User: What chemical problem does a binder face on Acyl-CoA-binding domain-containing protein 5A from Pancrustacea? The starting design is an 81-residue minibinder.

Target: MKNEYDSNANLRYGAFRRSTMAGSSPQQQFDAAVQLIRGLPKDGPFQPSNDMKLRLYGFFKQATEGPCTQPAPSFWDVVGKAKWAAWKNLGDLPSEQAMTSYVDEIKQTSVGV

Starting binder: SPFEELEKALKGKVGAPPEEVAEIYVKGIRAIKRSGVPPKRVRRLAEEALKALDRVFDFLEPVDEEKRRRLKREIRRAARE

The predicted pose of the binder on its target:
């Protein structure tokens, strides 16, 4: 029973692909994309680059919280500064466009291939 | 100043390998010690570097725990020596 039938990544990829079919809203596609990324196995075949992780983080924050109003983290926090910058640099990007950008990042990758 | 040099060295290093980031911290801590900063302050700076390194590893998955422990030891050693 613990074979490819129970791969949570495969199930979430199927849901994501269905959400990109005609009729799904940007919100629905975004929700499915988020669940796919959150469910990726840590030791699986797909390992997003650091740049991709940062872009996804920025779009996620913009989509769910709007433009960044937080101050920059200290210079010691290399990852925190990078995550903050990825969000801050989106400026006034509308929430819906952040959602579609998040989905587009995943469409352009080999996730599930 | 050694603090300014450390800040410059860390700029834009999010995509760098964790070993490179840790080496920047180690070199920075050694330079700060050589400048005469009191040992208690050096230890506090090392604690901040350790937290920052943990965030580097947490962001890069899968996490190599042996490498994380090794690089953290190097930072701790730099603060003591």

Model: It has to cover greasy side chains set among polar ones. A target loop presents Phe75 and Trp76 beside the charged Asp77, followed by helical Val78, Val79 and Ala82, while Leu54 lies near Asn50 and Lys53. All structures and outcomes here are computed, and none has been tested experimentally. Each design is compared with the parent, the best design up to that point.

User: Take F59L. The binder's Phe59, in helix 3, lies against the target's Asn50, Lys53, Leu54 and Val79, and its backbone hydrogen-bonds to Lys53.

Model: The design ranks far worse, and the model cannot place it reliably on the target. Leucine is still hydrophobic, but probably lacks the reach and flat face needed to span this patch.

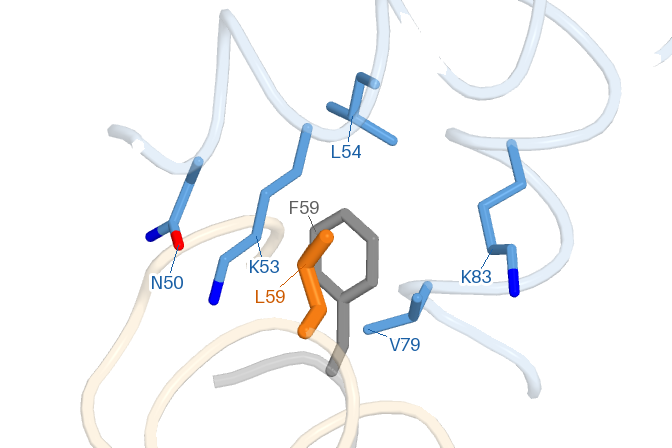
F59L near the target's Asn50, Lys53, Leu54 and Val79, with the old side chain gray, the new one orange and target residues blue. Throughout, dashed lines are the polar contacts of just the one model drawn; the description keeps to bonds found in a majority of the models.

User: What about R55Q? Arg55, also in binder helix 3, forms a salt bridge with the target's Asp77.

Model: Predicted binding is weaker. Gln55 rests against Val79 instead, and having no charge, it cannot replace the salt bridge, which is the likely cost.

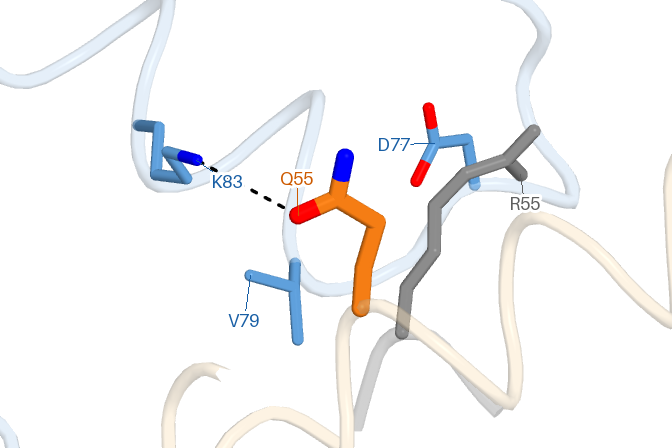
R55Q with the target's Asp77, Val79 and Lys83.

User: And L10K+A52L? Leu10 in binder helix 1 meets the target's Phe75 and Val78, while Ala52 in helix 3 only grazes Trp76 and Asp77.

Model: The pair is predicted to be strongly deleterious, leaving no dependable bound arrangement. Lysine may bring charge into a greasy contact, or leucine may crowd a tight space; the effects cannot be separated.

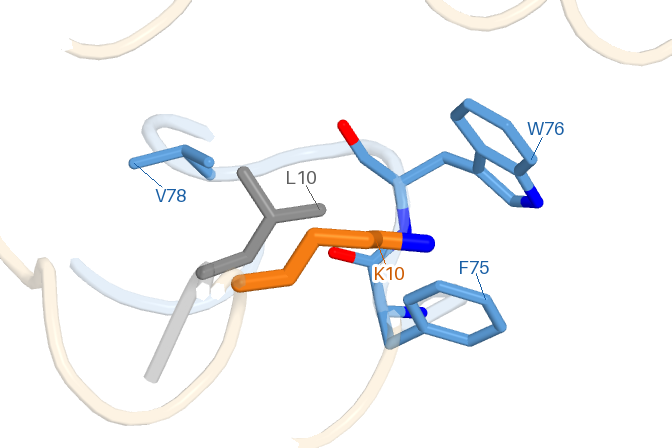
L10K by the target's Phe75, Trp76 and Val78, with the variant superimposed on the parent's pose.

User: How does R55K fare, at the arginine that pairs with the target's Asp77?

Model: It is predicted to be neutral, so the parent stays. Lys55 keeps the salt bridge and also touches Val79. Set beside glutamine, this suggests that positive charge matters more than arginine's particular shape.

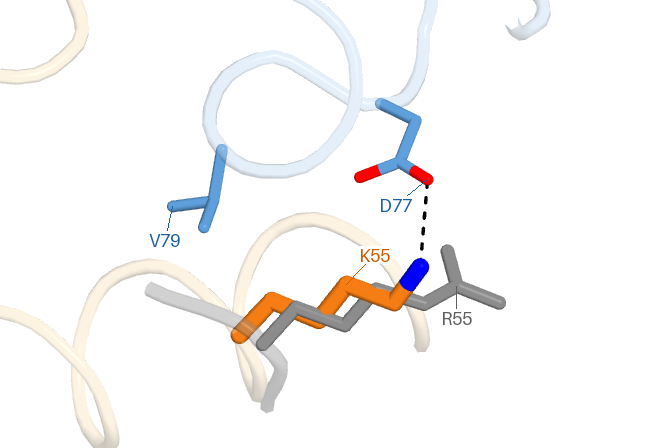
R55K with the target's Asp77 and Val79.

User: Consider Y25H. Tyr25 in binder helix 2 leans on the target's Trp76 and hydrogen-bonds to its backbone.

Model: This ranks worse. His25 still touches Trp76, but the hydrogen bond disappears, and the binder's Phe59 loses Asn50. Histidine is probably too short to reach where the tyrosine hydroxyl does.

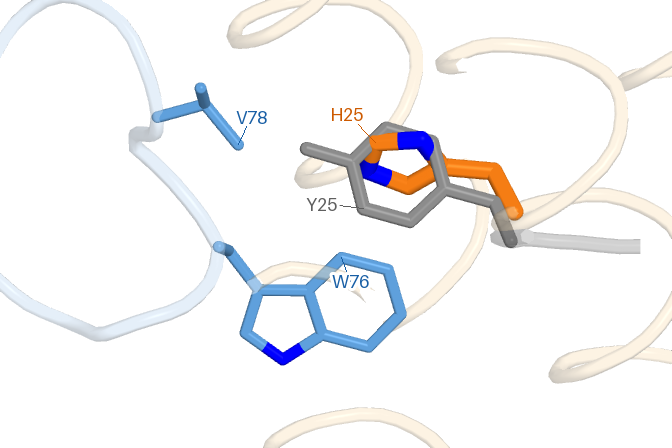
Y25H beside the target's Trp76 and Val78.

User: What does E61P do? Glu61, in a binder loop, just brushes the target's Lys42, Gln47 and Lys53.

Model: The design ranks better and becomes the parent. Pro61 makes only glancing contact with Gln47 and Lys53, so contacts don't explain the gain. Proline restricts the backbone and may steady the loop following Phe59.

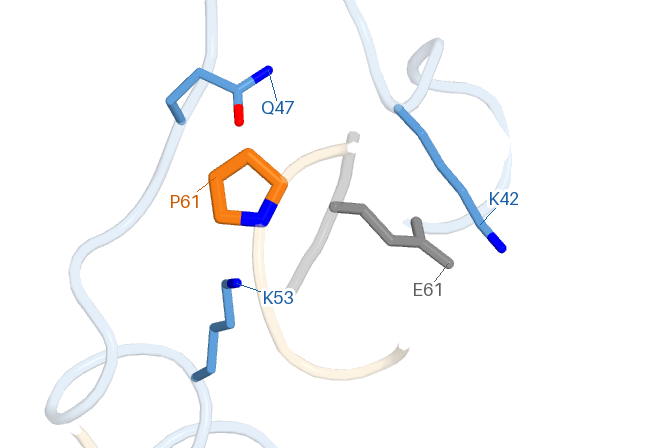
E61P near the target's Lys42, Gln47 and Lys53.

User: And D64P+E66R? The binder's Asp64 is in that loop and Glu66 in helix 4, and neither consistently touches the target.

Model: Predicted binding is stronger, and both edits join E61P in the parent. The new residues also stay off the target. A stiffer loop or a changed charge balance could be responsible, but neither edit can be credited alone.

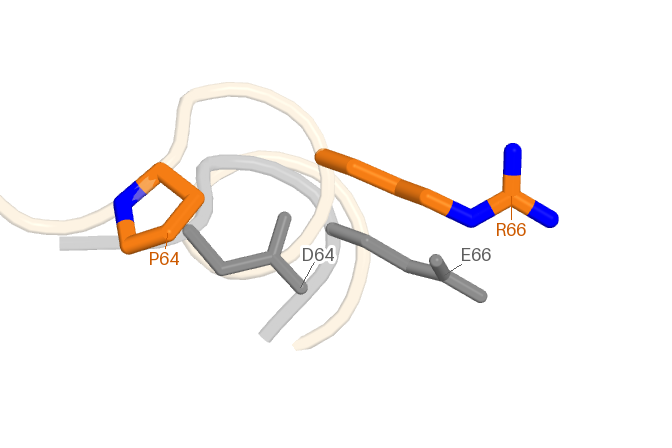
D64P+E66R, with no target residue close enough to be drawn.

User: What does F59L do in this parent, where Phe59 contacts the target's Asn50, Lys53, Leu54 and Val79?

Model: Again it ranks far worse, with no trustworthy placement. The edits around the loop apparently cannot compensate for losing the ring.

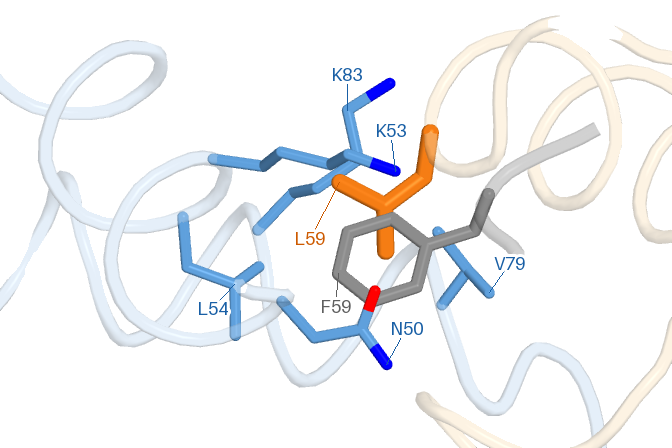
F59L in the updated parent, near the target's Asn50, Lys53, Leu54 and Val79.

User: Take G15F+I32F. The binder's loop residue Gly15 skims the target's Asn50, and Ile32 in helix 2 sits against Trp76.

Model: Predicted binding is much weaker. Phe15 reaches Asn50, Asp51 and Leu54, and Phe32 retains Trp76, but the binder's Ile29 and Ala49 lose that tryptophan. Either added bulk around Trp76 or the loss of glycine's flexibility might be at fault.

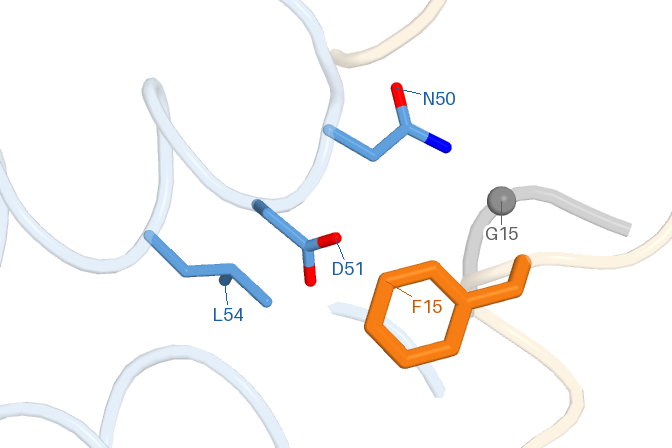
G15F with the target's Asn50, Asp51 and Leu54.

User: What about P61E? The binder's Pro61 lightly touches the target's Gln47 and Lys53.

Model: Restoring glutamate is predicted to be strongly deleterious. Glu61 only grazes Gln47, and the binder's Pro62 loses the target's Lys42. That fits the idea that loop shape matters more here than offering an acid to nearby lysines.

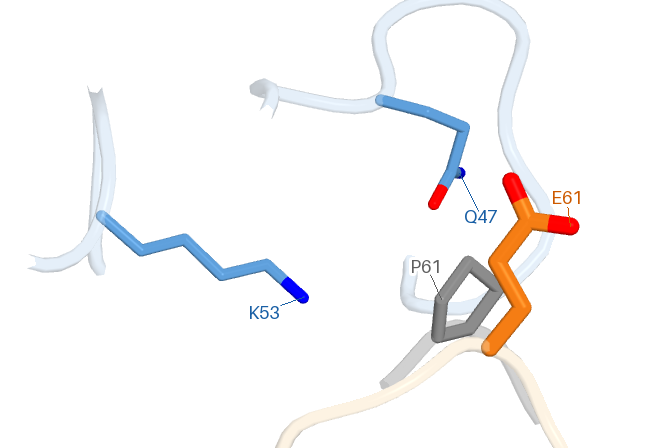
P61E near the target's Gln47 and Lys53.

User: How about V14F? Val14, in a binder loop, contacts the target's Val79 and Ala82.

Model: It ranks worse. Phe14 keeps those partners and adds Asn50 and Leu54, while the binder's Ala52 settles against Trp76. The extra contacts don't explain the loss, though a rigid ring may fit awkwardly beside the patch that Phe59 occupies.

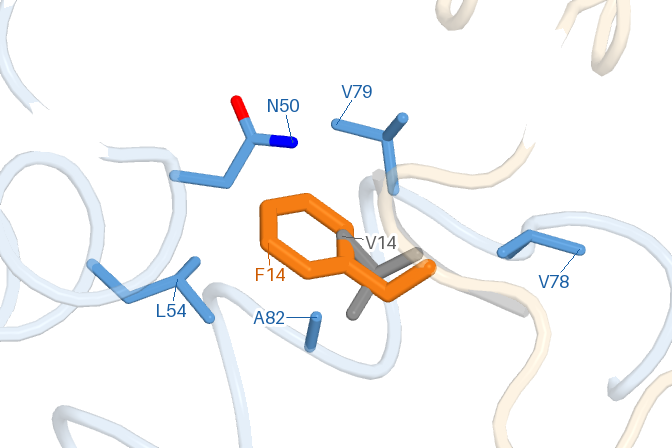
V14F among the target's Asn50, Leu54, Val78, Val79 and Ala82.

User: And Y25E+R55L? The binder's Tyr25 hydrogen-bonds to the backbone of the target's Trp76, and Arg55 pairs with Asp77.

Model: This design ranks far worse, and its position on the target is unresolved. Glutamate lacks tyrosine's ring and hydroxyl, and leucine cannot form a salt bridge. Both losses plausibly matter, in unknown shares.

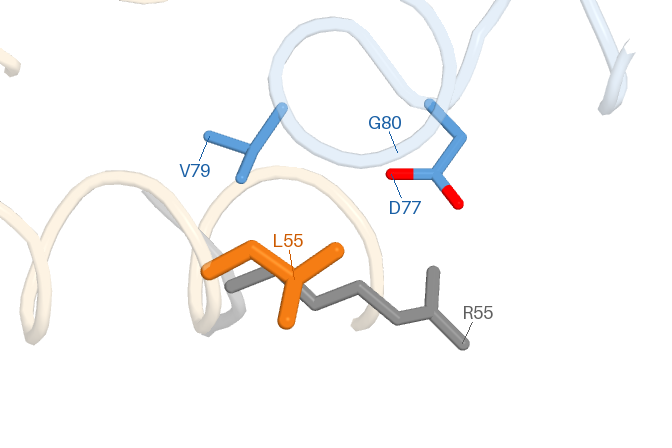
R55L by the target's Asp77, Val79 and Gly80, with the variant superimposed on the parent's pose.

User: Consider L10I+F59M. The binder's Leu10 touches the target's Phe75 and Val78, and Phe59 spans Asn50, Lys53, Leu54 and Val79.

Model: Together they make predicted binding much weaker. Ile10 keeps only Val78, Met59 loses Lys53 along with the backbone hydrogen bond, and the binder's Pro62 loses Lys42. Hydrophobicity seems insufficient without the matching shape, although either edit could dominate.

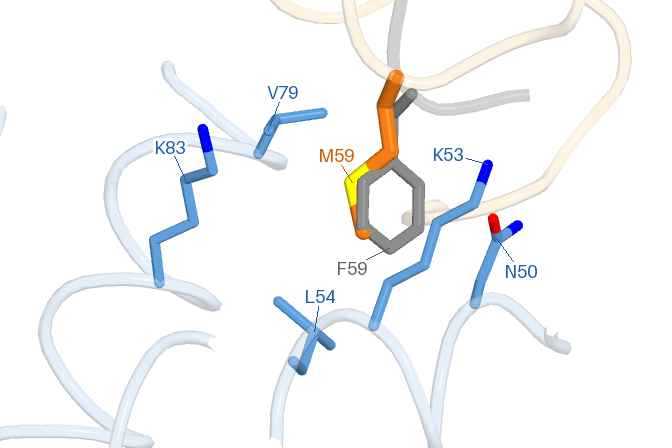
F59M with the target's Asn50, Lys53, Leu54 and Val79.

User: What does P62I do? Pro62, in the binder loop, rests on the target's Lys42 and Asp43.

Model: The ranking is essentially unchanged, and the edit is not kept. Ile62 meets the same residues, so this peripheral contact does not seem to require proline.

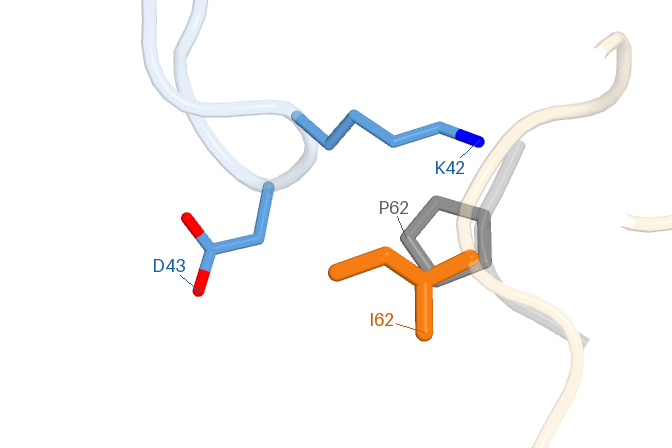
P62I against the target's Lys42 and Asp43.

User: And L6D? Leu6 in binder helix 1 lies against the target's Phe75 and Trp76.

Model: Predicted binding is far weaker. Asp6 retains only Phe75. The binder's Phe3 gains Phe75 and Ala52 gains Trp76, but Leu45 loses Trp76 and Pro62 loses Lys42. A short, charged side chain probably pays heavily for shedding water beside aromatic rings.

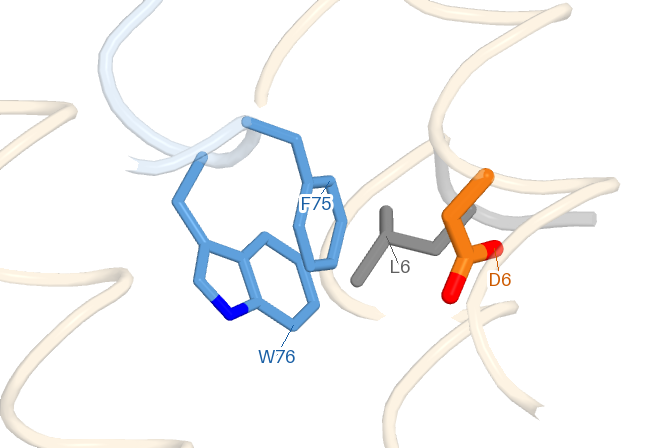
L6D beside the target's Phe75 and Trp76.

User: Take V14L, at the binder valine touching the target's Val79 and Ala82.

Model: The edit is predicted to be neutral, leaving the parent in place. Leu14 adds Leu54 and Val78, and the binder's Leu10 picks up Trp76. The position appears to accept a larger aliphatic group more readily than a ring, without rewarding it.

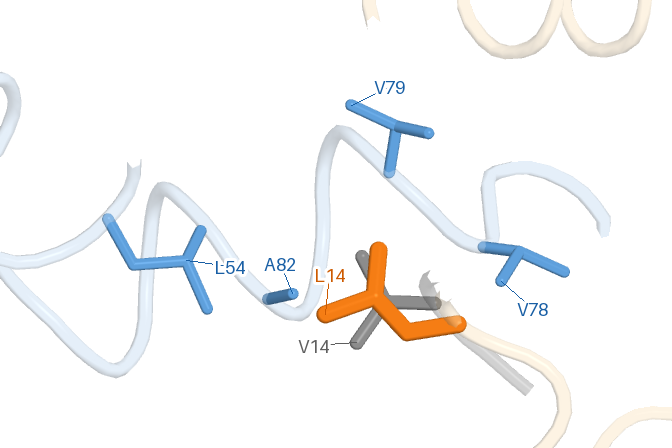
V14L among the target's Leu54, Val78, Val79 and Ala82.

User: What about V56A? Val56 in binder helix 3 sits against the target's Val79.

Model: It ranks far worse. Ala56 scarcely reaches Val79; elsewhere, the binder's Ala52 gains Asp77 and Ile29 loses Trp76. Trimming the valine likely leaves a gap in the hydrophobic contact.

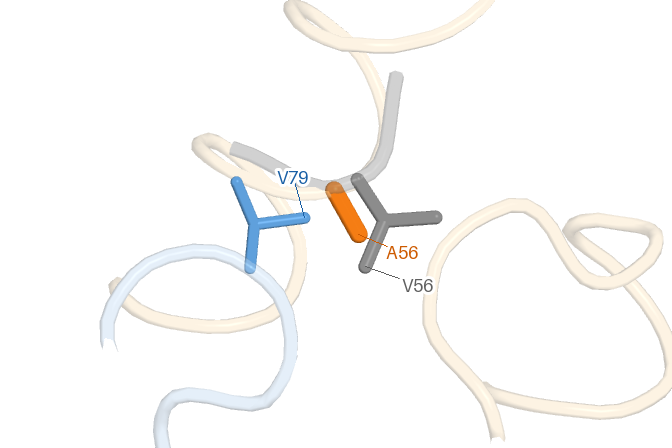
V56A opposite the target's Val79.

User: And A49L? Ala49 in binder helix 3 touches the target's Trp76.

Model: This edit is predicted to be beneficial and enters the parent. Leu49 lies against Trp76, and the surroundings rearrange: the binder's Leu10 and Glu48 gain Trp76 and Phe3 gains Phe75, while Leu6, Tyr25 and Ile29 no longer press against the tryptophan. Tyr25 keeps its hydrogen bond. Leucine probably fills the space beside the indole ring more fully.

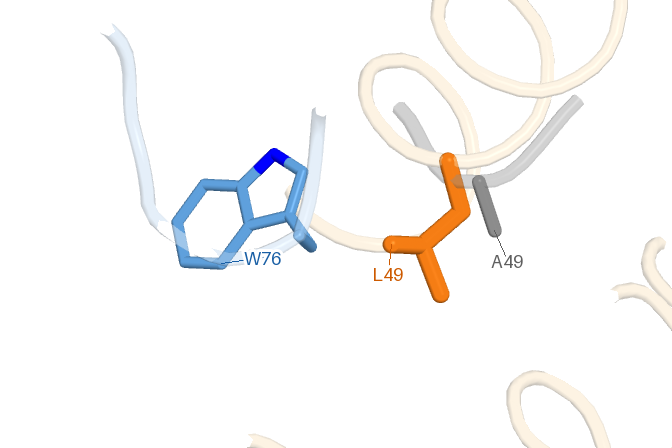
A49L against the target's Trp76.

User: Which design comes out best overall?

Model: The one carrying A49L+E61P+D64P+E66R. It ranks far better than the start, and its interface is predicted with confidence.

Its sequence is: SPFEELEKALKGKVGAPPEEVAEIYVKGIRAIKRSGVPPKRVRRLAEELLKALDRVFDFLPPVPERKRRRLKREIRRAARE

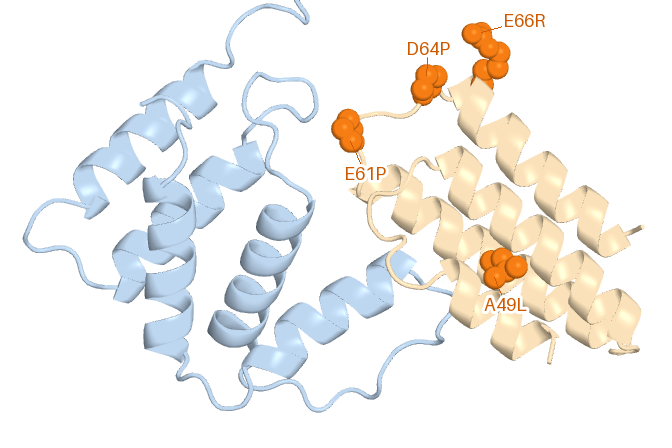
The whole final complex, with the target pale blue, the binder pale orange and side chains that differ from the start as orange spheres.

User: So what does this target want from a binder?

Model: The predictions favor a fitted hydrophobic cover for the target's Phe75 and Trp76. The binder's Phe3, Leu6, Glu7 and Leu10 meet Phe75, while Leu10, Leu45, Glu48, Leu49 and Ala52 surround Trp76, with leucine preferred to alanine at 49. Binder position 59 favors phenylalanine across the target's Asn50, Lys53, Leu54 and Val79, supported by valine at 56 and valine or leucine at 14.

For polar contacts, they favor tyrosine at binder position 25 to reach the backbone of the target's Trp76, and arginine or lysine at 55 to pair with Asp77. At the margin, proline at 61 is preferred, and Pro64 with Arg66 helps as a pair.

They disfavor an acid at binder position 6 or 61, smaller side chains at 25, 56 or 59, loss of the positive charge at 55, and a phenyl ring at 14, even though that ring touches more of the target.